# Nanobody substitutions against a helix-turn-helix protein

The target is a helix-turn-helix DNA binding domain protein, or possibly one domain of it. The site spans helices, strands and loops, mixing aromatic and charged side chains with a glycine-rich stretch.

Target sequence: MTAPALMSHVIERSTTVEKRSRIGKNEVSGLGKLYLHGGAGLKRDDLELTNSEYSVFAKLAWFGLARREQEQRWSITDLGIAFIEGRARVQSVAVTVDREFDRLEGELVRAGDVNQEFYYEAVAA

Starting nanobody: DVQLVESGGGLVQAGGSLRLSCAASGFTSDDNFMYWGRQAPGKGREWVSGIRWKVGFRAYASSVKGRFTISRDNAKNTLYLQMNNLKPEDTALYYCARTVRDYDIRRSTIYWGQGTQVTVSS

The predicted pose of the binder on its target:
């Protein structure tokens, strides 16, 4: 076998597929529902998610806003709490490589910039 | 022990208003999450509005924002939903829910009331 054949096997056709997913209204409203249900060890079916919210819910983990636990349960992260409460921003785009999370990109956004129908209003105790 | 009792439902004409109440009892924690949901006949449950008792965080489903207002009375341990400009599409059984976090196992438990019927006629 000559070097060209070995180069062919080494230079595999890279079918690496990058996909960019922008955080959207349904990610934010899904996070808000997780938060308002107490944010600890909750199954998605118990959050009263719309179909659209359900379909994007797992992407919250890419943004560091929620984490998957055992038995298909989800918990909000400290960043997720800060984000939904308007105290933190996240980069707006998650990049996956071959369906696995790779990195965050894009501008920093607040939850209210993404979903104006969810808002935080501090009230006196 | 733990009880959630909704009231204030009824029959109302489109464009009208109702105020729902949810009296909560048997809860010992002051860091609570409460929300309103609704269910129309033959449809799945729909989340409507929620509040985190301790910090005053509020959220509304897009279908009700600007028309519904969630509030609470800490002294009475009562959650309210003021519903204005009601539409026939708002017809549903409205229920309140309260979430209690179990610190020891890091789980949330959700308690639901039985619901109060709201019917909006054309």
């Amino acid at each position: 076998m000559t070097a060209p054949a070995l180069m062919s096997h080494v230079i595999e056709r890279s079918t690496t597929v990058e996909k960019r997913s922008r955080i959207g209204k349904n990610e934010v409203s899904g996070l808000g529902k997780l938060y308002l249900h107490g944010g600890a060890g909750l199954k998605r079916d118990d959050l009263e998610l719309t179909n659209s919210e359900y379909s994007v819910f797992a992407k919250l983990a890419w943004f560091g806003l929620a984490r998957r636990e055992q038995e298909q349960r989800w918990s909000i992260t400290d960043l997720g709490i800060a984000f939904i409460e308007g105290r933190a921003r996240v980069q707006s785009v998650a990049v996956t490589v071959d369906r696995e999370f790779d990195r965050l990109e894009g501008e920093l956004v607040r939850a209210g910039d993404v979903n104006q129908e969810f808002y935080y209003e501090a009230v006196a105790a | 022990d733990v009880q959630l009792v909704e009231s204030g439902g009824g029959l109302v004409q489109a464009g009208g208003s109702l105020r729902l109440s949810c009296a909560a009892s048997g809860f010992t924690s002051d860091d609570n999450f409460m929300y309103w949901g609704r269910q129309a006949p033959g449809k799945g449950r729909e989340w409507v509005s929620g509040i985190r008792w301790k910090v005053g965080f509020r959220a509304y489903a897009s279908s009700v924002k600007g028309r519904f207002t969630i509030s609470r009375d800490n002294a009475k341990n009562t959650l309210y939903l003021q519903m204005n400009n009601l539409k026939p599409e708002d017809t549903a059984l409205y229920y309140c829910a309260r979430t209690v976090r179990d610190y020891d196992i890091r789980r949330s438990t959700i308690y639901w009331g039985q619901g109060t019927q709201v019917t909006v006629s054309s």

All structures and changes in binding here come from computation, not experiment. Numbering runs sequentially along each chain, without an antibody scheme. Substitutions are always in the nanobody, and each variant is compared with the reference, the best design so far.

## Arg58→Thr + Arg106→Asp

Arg58 in CDR2 forms a salt bridge with target Glu121, while Arg106 in CDR3 sits near the like-charged target Arg67. What happens with threonine and aspartate in their places?

Predicted affinity increases, and this variant becomes the reference. Thr58 only grazes the target. Asp106 pairs with target Arg67, though target Glu69 is close. Turning repulsion into attraction plausibly helps, but this variant cannot separate the two substitutions.

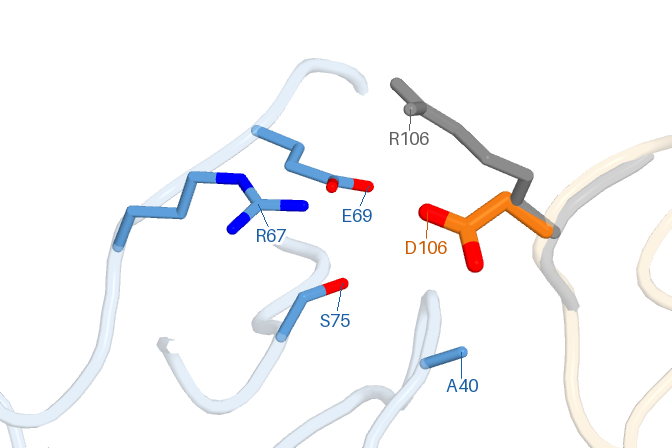
Arg106→Asp, with the old side chain gray, the new one orange, and target residues including Arg67 and Glu69 blue. In every panel, a dashed line is a polar contact in that particular model; the discussion ignores those that don't recur across predictions.

## Thr99→Val

Thr99 in CDR3 rests against target His37. Does swapping its hydroxyl for a methyl matter?

Predicted binding is stronger, and Val99 is kept. It touches the same histidine, so the gain may come from avoiding a partly buried hydroxyl.

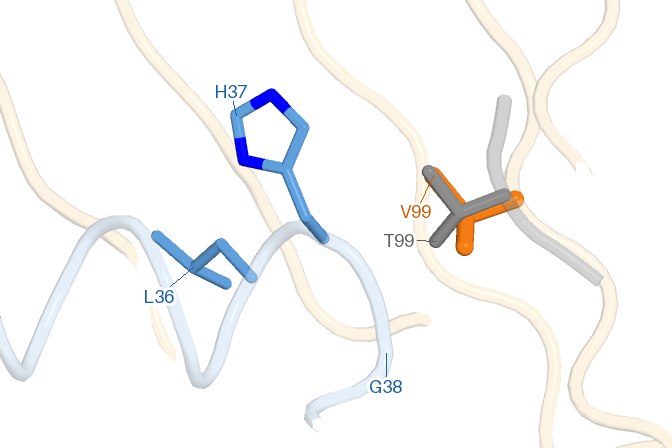
Thr99→Val beside target Leu36, His37 and Gly38.

## Thr58→Arg

Thr58 just brushes target Tyr119 and Tyr120. What if arginine returns?

Predicted affinity is lower, so Thr58 stays. Arginine regains its salt bridge to target Glu121 and makes a backbone hydrogen bond with target Tyr119. However, binder Tyr35 and Ser108 lose contacts, suggesting a poorer overall fit.

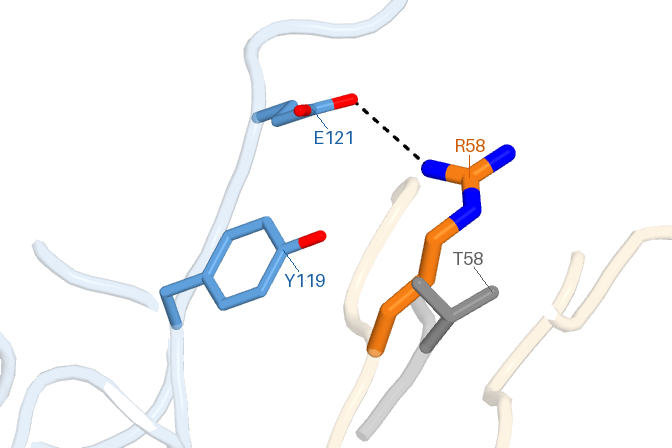
Thr58→Arg with target Tyr119 and Glu121.

## Gly56→Met + Ser108→Arg

Gly56 in CDR2 scarcely reaches target Glu121. Ser108 in CDR3 hydrogen-bonds to the target backbone at His37 and Ala40 and lies against its Gly38 and Leu42. What do two longer side chains do?

They are predicted to impair binding severely, and neither is kept. The model cannot place this nanobody reliably. Arginine may crowd the loop around serine, though methionine could also contribute.

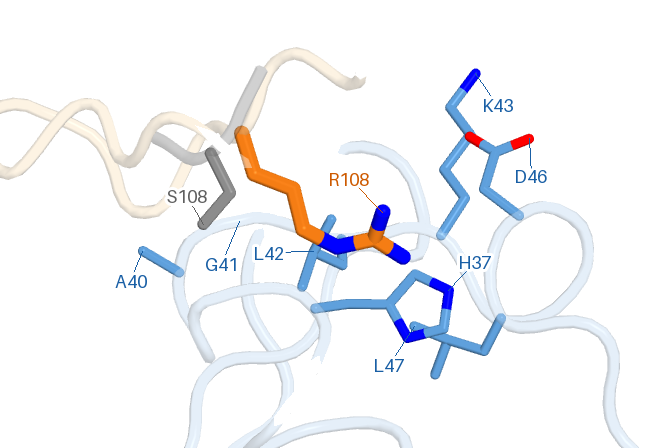
Ser108→Arg, laid onto the earlier design's pose, near target His37, Ala40 and Leu42.

## Ser108→Tyr

Serine bonds to the target backbone at His37 and Ala40. How does tyrosine, which also has a hydroxyl, compare?

Predicted binding is far weaker, so Ser108 remains. No dependable bound structure emerges. The ring probably cannot fit where serine does, and would hold its hydroxyl too far out.

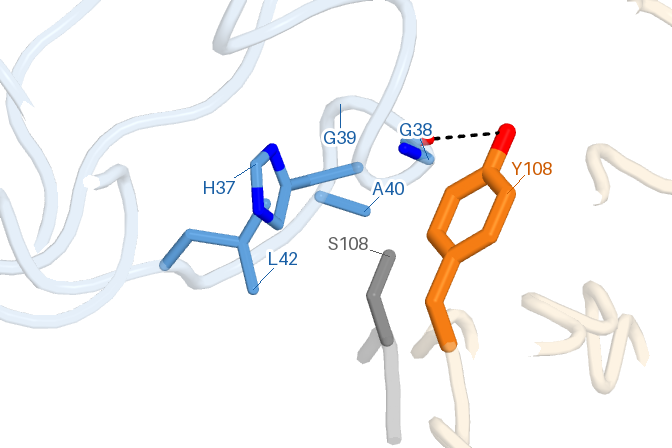
Ser108→Tyr near target His37, Gly38, Ala40 and Leu42.

## Gly56→Arg

Gly56 makes only glancing contact with target Glu121. What does a long, positive side chain do here?

It is predicted to strengthen binding, and Arg56 joins the reference. It merely skims target Ala124, so its contacts do not explain the gain.

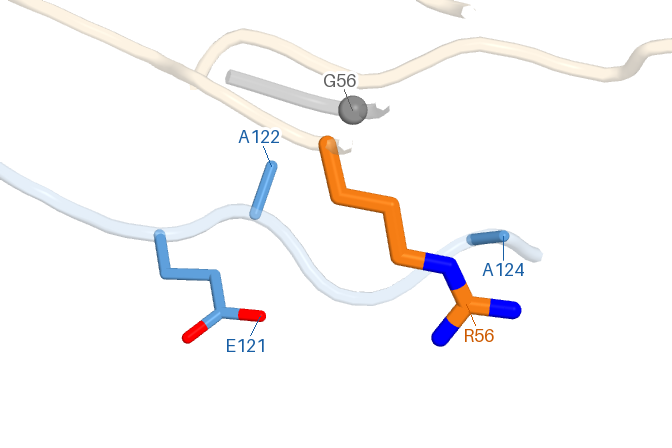
Gly56→Arg with target Glu121, Ala122 and Ala124.

## Phe57→Leu + Asp106→Glu

Phe57 in CDR2 nestles among target Tyr35, Leu36, Ile84 and Tyr119, and Asp106 pairs with target Arg67. How do two conservative substitutions fare?

Predicted affinity decreases sharply, and the reference stands. Leu57 keeps target Tyr35 and Leu36 but trades the other two for Glu85 and Tyr120. Glu106 loses the salt bridge, and binder Tyr60 loses its backbone bond to target Phe118 and its contact with target Tyr120. Shape seems to matter beyond hydrophobicity or charge, though either substitution could be responsible.

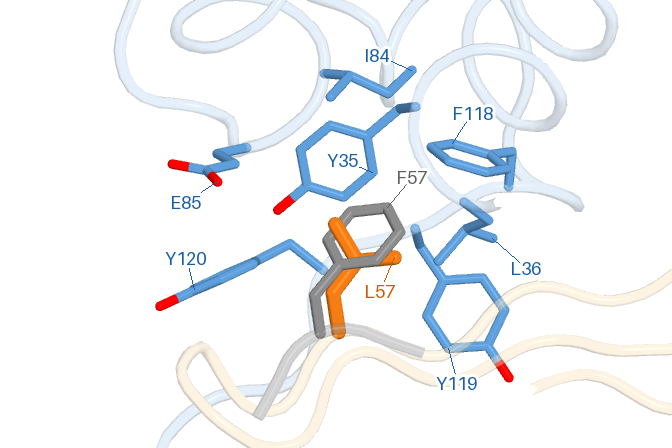
Phe57→Leu among target Tyr35, Leu36, Ile84 and Tyr120.

## Arg56→Phe + Arg101→Asn

Arg56 skims target Ala124, while Arg101 in CDR3 bonds to the backbone of target Gly38 and leans on target Ala40. What follows from replacing both?

Predicted binding is much weaker, and both arginines stay. The modelled placement is uncertain. Asparagine may be too short to reach the loop, but its effect is not isolated.

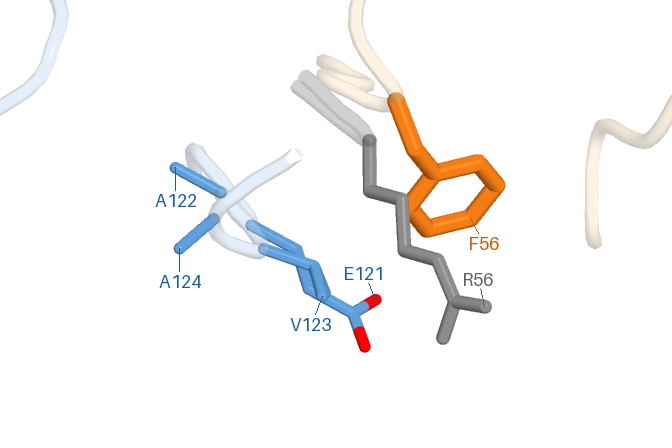
Arg56→Phe beside target Glu121 through Ala124.

## Tyr35→Arg

The binder's Tyr35, in CDR1, touches and hydrogen-bonds to target His37 and Glu48. How does arginine suit these partners?

Predicted affinity is far lower, so tyrosine is retained. Arg35 still engages target His37 and forms a salt bridge with target Glu48, but binder Phe57 changes a partner and Tyr60 loses its contacts. The rigid ring may help seat the whole nanobody.

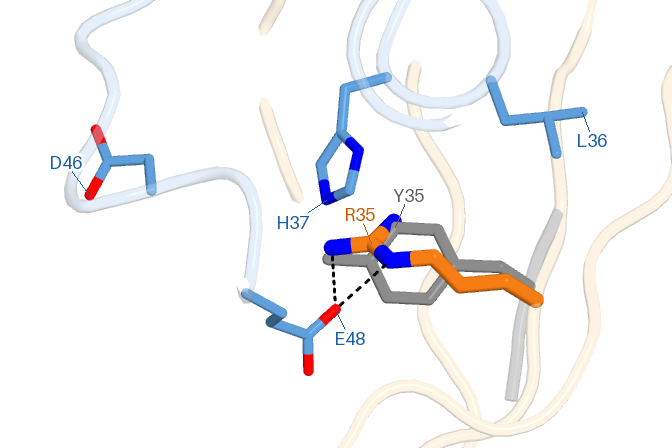
Tyr35→Arg with target His37, Asp46 and Glu48.

## Thr58→Ile + Val99→Glu

In the current reference, Thr58 shares a backbone hydrogen bond with target Tyr120, and Val99 touches target His37. What if the first turns nonpolar and the second acidic?

The pair is predicted to weaken binding greatly and is dropped. No trustworthy complex is modelled. Burying a charge at position 99 is a plausible cause, though isoleucine may share the blame.

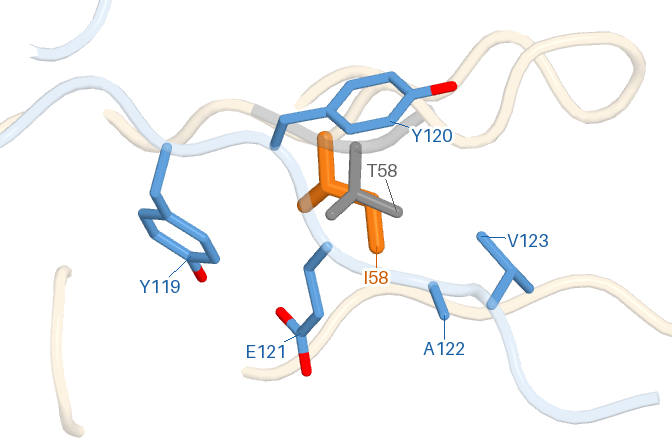
Thr58→Ile near target Tyr119, Tyr120 and Glu121.

## Val99→Thr

Val99 lies against target His37. With binder Arg56 now present, how does threonine compare?

Predicted affinity decreases steeply, and Val99 stays. Threonine still touches the histidine, but binder Tyr60 loses its hold on target Phe118 and Tyr120. Both directions of this swap suggest a preference for nonpolar surface.

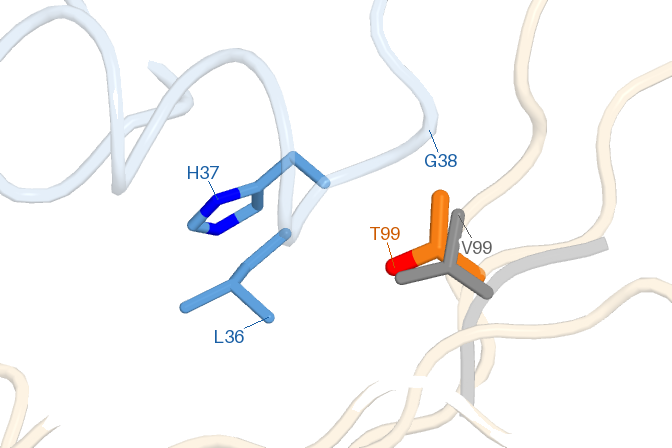
Val99→Thr beside target Leu36, His37 and Gly38.

## Thr58→Trp

Thr58 meets target Tyr120 backbone to backbone. What does the largest side chain change?

Predicted affinity is about the same, and the reference keeps threonine. Trp58 rests on target Tyr120 without the hydrogen bond, so one interaction may offset the other.

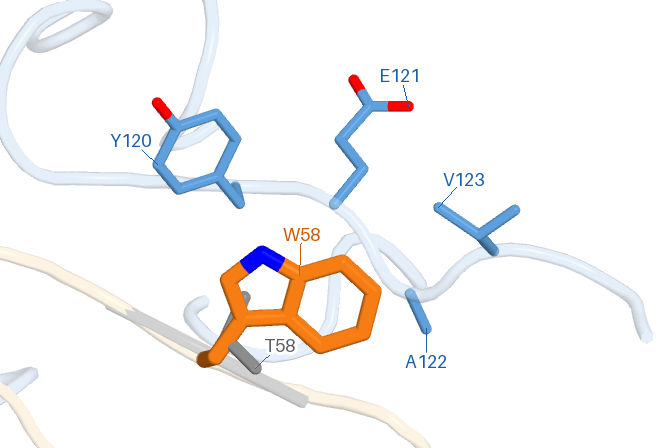
Thr58→Trp alongside target Tyr120 through Val123.

## Ala59→Val

Ala59 in CDR2 sits against target Phe118. What do two more methyl groups bring?

Predicted binding is far weaker, so alanine remains. Val59 touches target Leu36 instead, and binder Tyr60 loses its backbone bond to target Phe118. The branched side chain probably pushes the backbones apart.

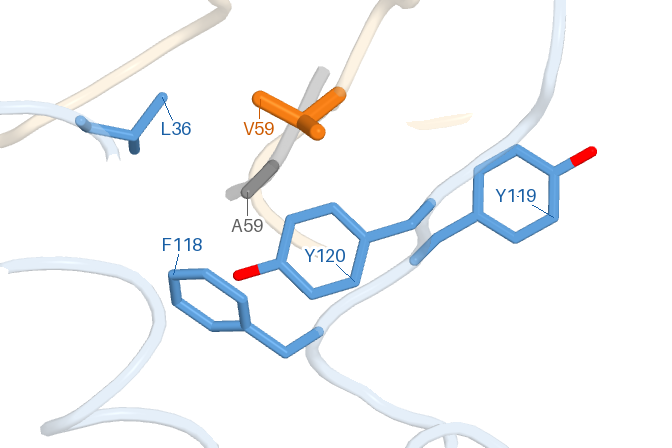
Ala59→Val with target Leu36, Phe118 and Tyr120.

## Phe33→Asp

Phe33 in CDR1 covers target Tyr35, Leu36 and Gly38. How does a small acid fare there?

It is predicted to impair binding heavily and is set aside. Asp33 finds no lasting target contact, presumably being too short and polar for this patch.

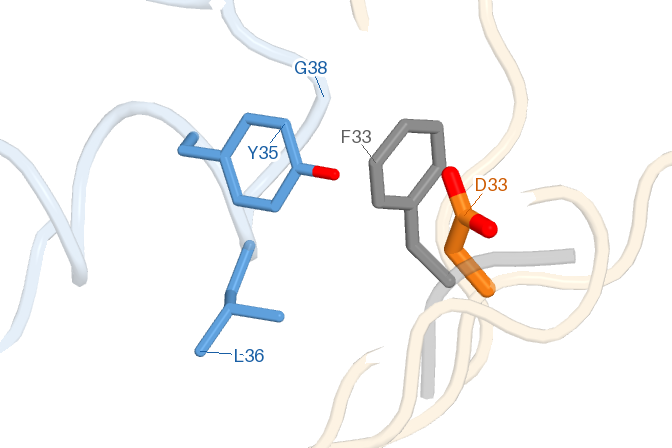
Phe33→Asp near target Tyr35, Leu36 and Gly38.

## Phe33→Trp

What if the ring lying on target Tyr35, Leu36 and Gly38 grows instead?

Predicted affinity is much lower, and Phe33 stays. Tryptophan keeps the latter two contacts but exchanges packing against target Tyr35 for a hydrogen bond to its backbone. The patch appears to suit phenylalanine's size as well as its nonpolar character.

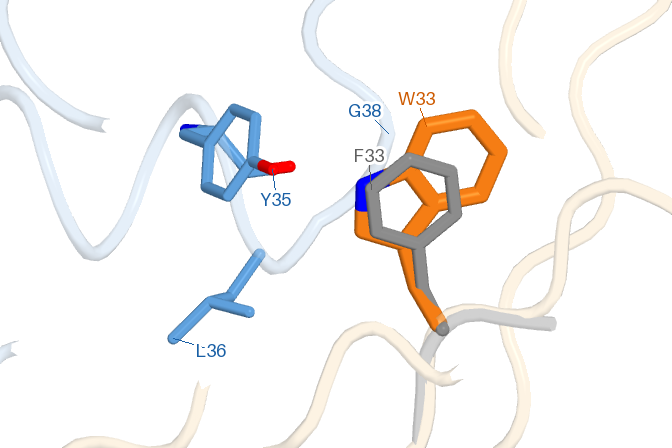
Phe33→Trp near target Tyr35, Leu36 and Gly38.

## Val99→Gln

Val99 contacts target His37, a possible hydrogen-bond partner. What does a neutral amide do?

Predicted binding is much weaker, leaving valine in place. The bound arrangement is unresolved. Together with threonine and, less directly, glutamate, this suggests that polarity is costly here, perhaps compounded by length.

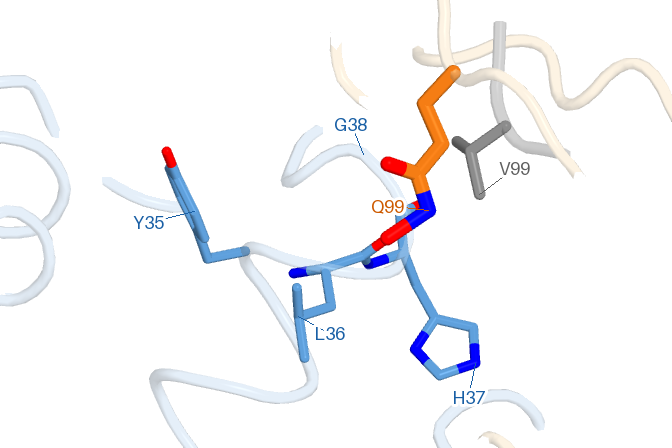
Val99→Gln beside target Tyr35 through Gly38.

## The resulting design

The best design carries Gly56→Arg + Arg58→Thr + Thr99→Val + Arg106→Asp. Its predicted binding is far stronger than the starting nanobody's, and its interface is modelled with moderate confidence.

Final sequence: DVQLVESGGGLVQAGGSLRLSCAASGFTSDDNFMYWGRQAPGKGREWVSGIRWKVRFTAYASSVKGRFTISRDNAKNTLYLQMNNLKPEDTALYYCARVVRDYDIDRSTIYWGQGTQVTVSS

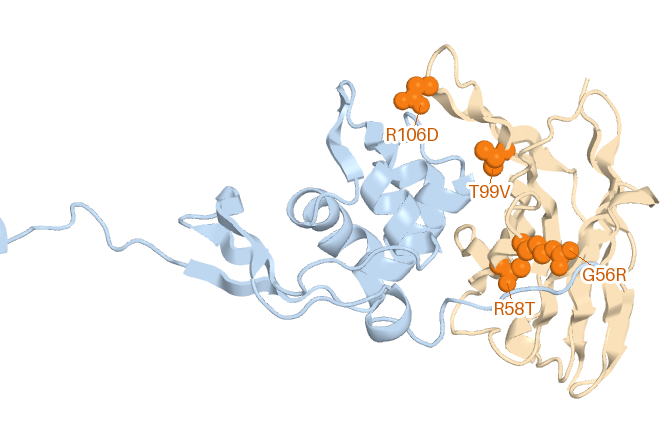
The final complex, with the target pale blue, the nanobody pale orange, and side chains that differ from the start as orange spheres.

## What does this target want from a binder?

Around target Tyr35, Leu36 and His37, the predictions favor closely fitted binder side chains: phenylalanine at 33, tyrosine at 35 and compact, nonpolar valine at 99. They favor small residues at close approaches, with Ser108 bonding to the target's glycine-rich loop and Ala59 against target Phe118, beside the backbone bond made by binder Tyr60.

Binder Phe57, Arg101 and Asp106, the last facing target Arg67, also look favorable, though only paired substitutions test them. At the edge, arginine is preferred to glycine at 56, and position 58 accepts threonine or tryptophan.

The predictions argue against bulk at 59 or 108, polarity at 99, an acid or a larger ring at 33, and arginine at 35 or 58, where a new salt bridge comes with lost contacts elsewhere.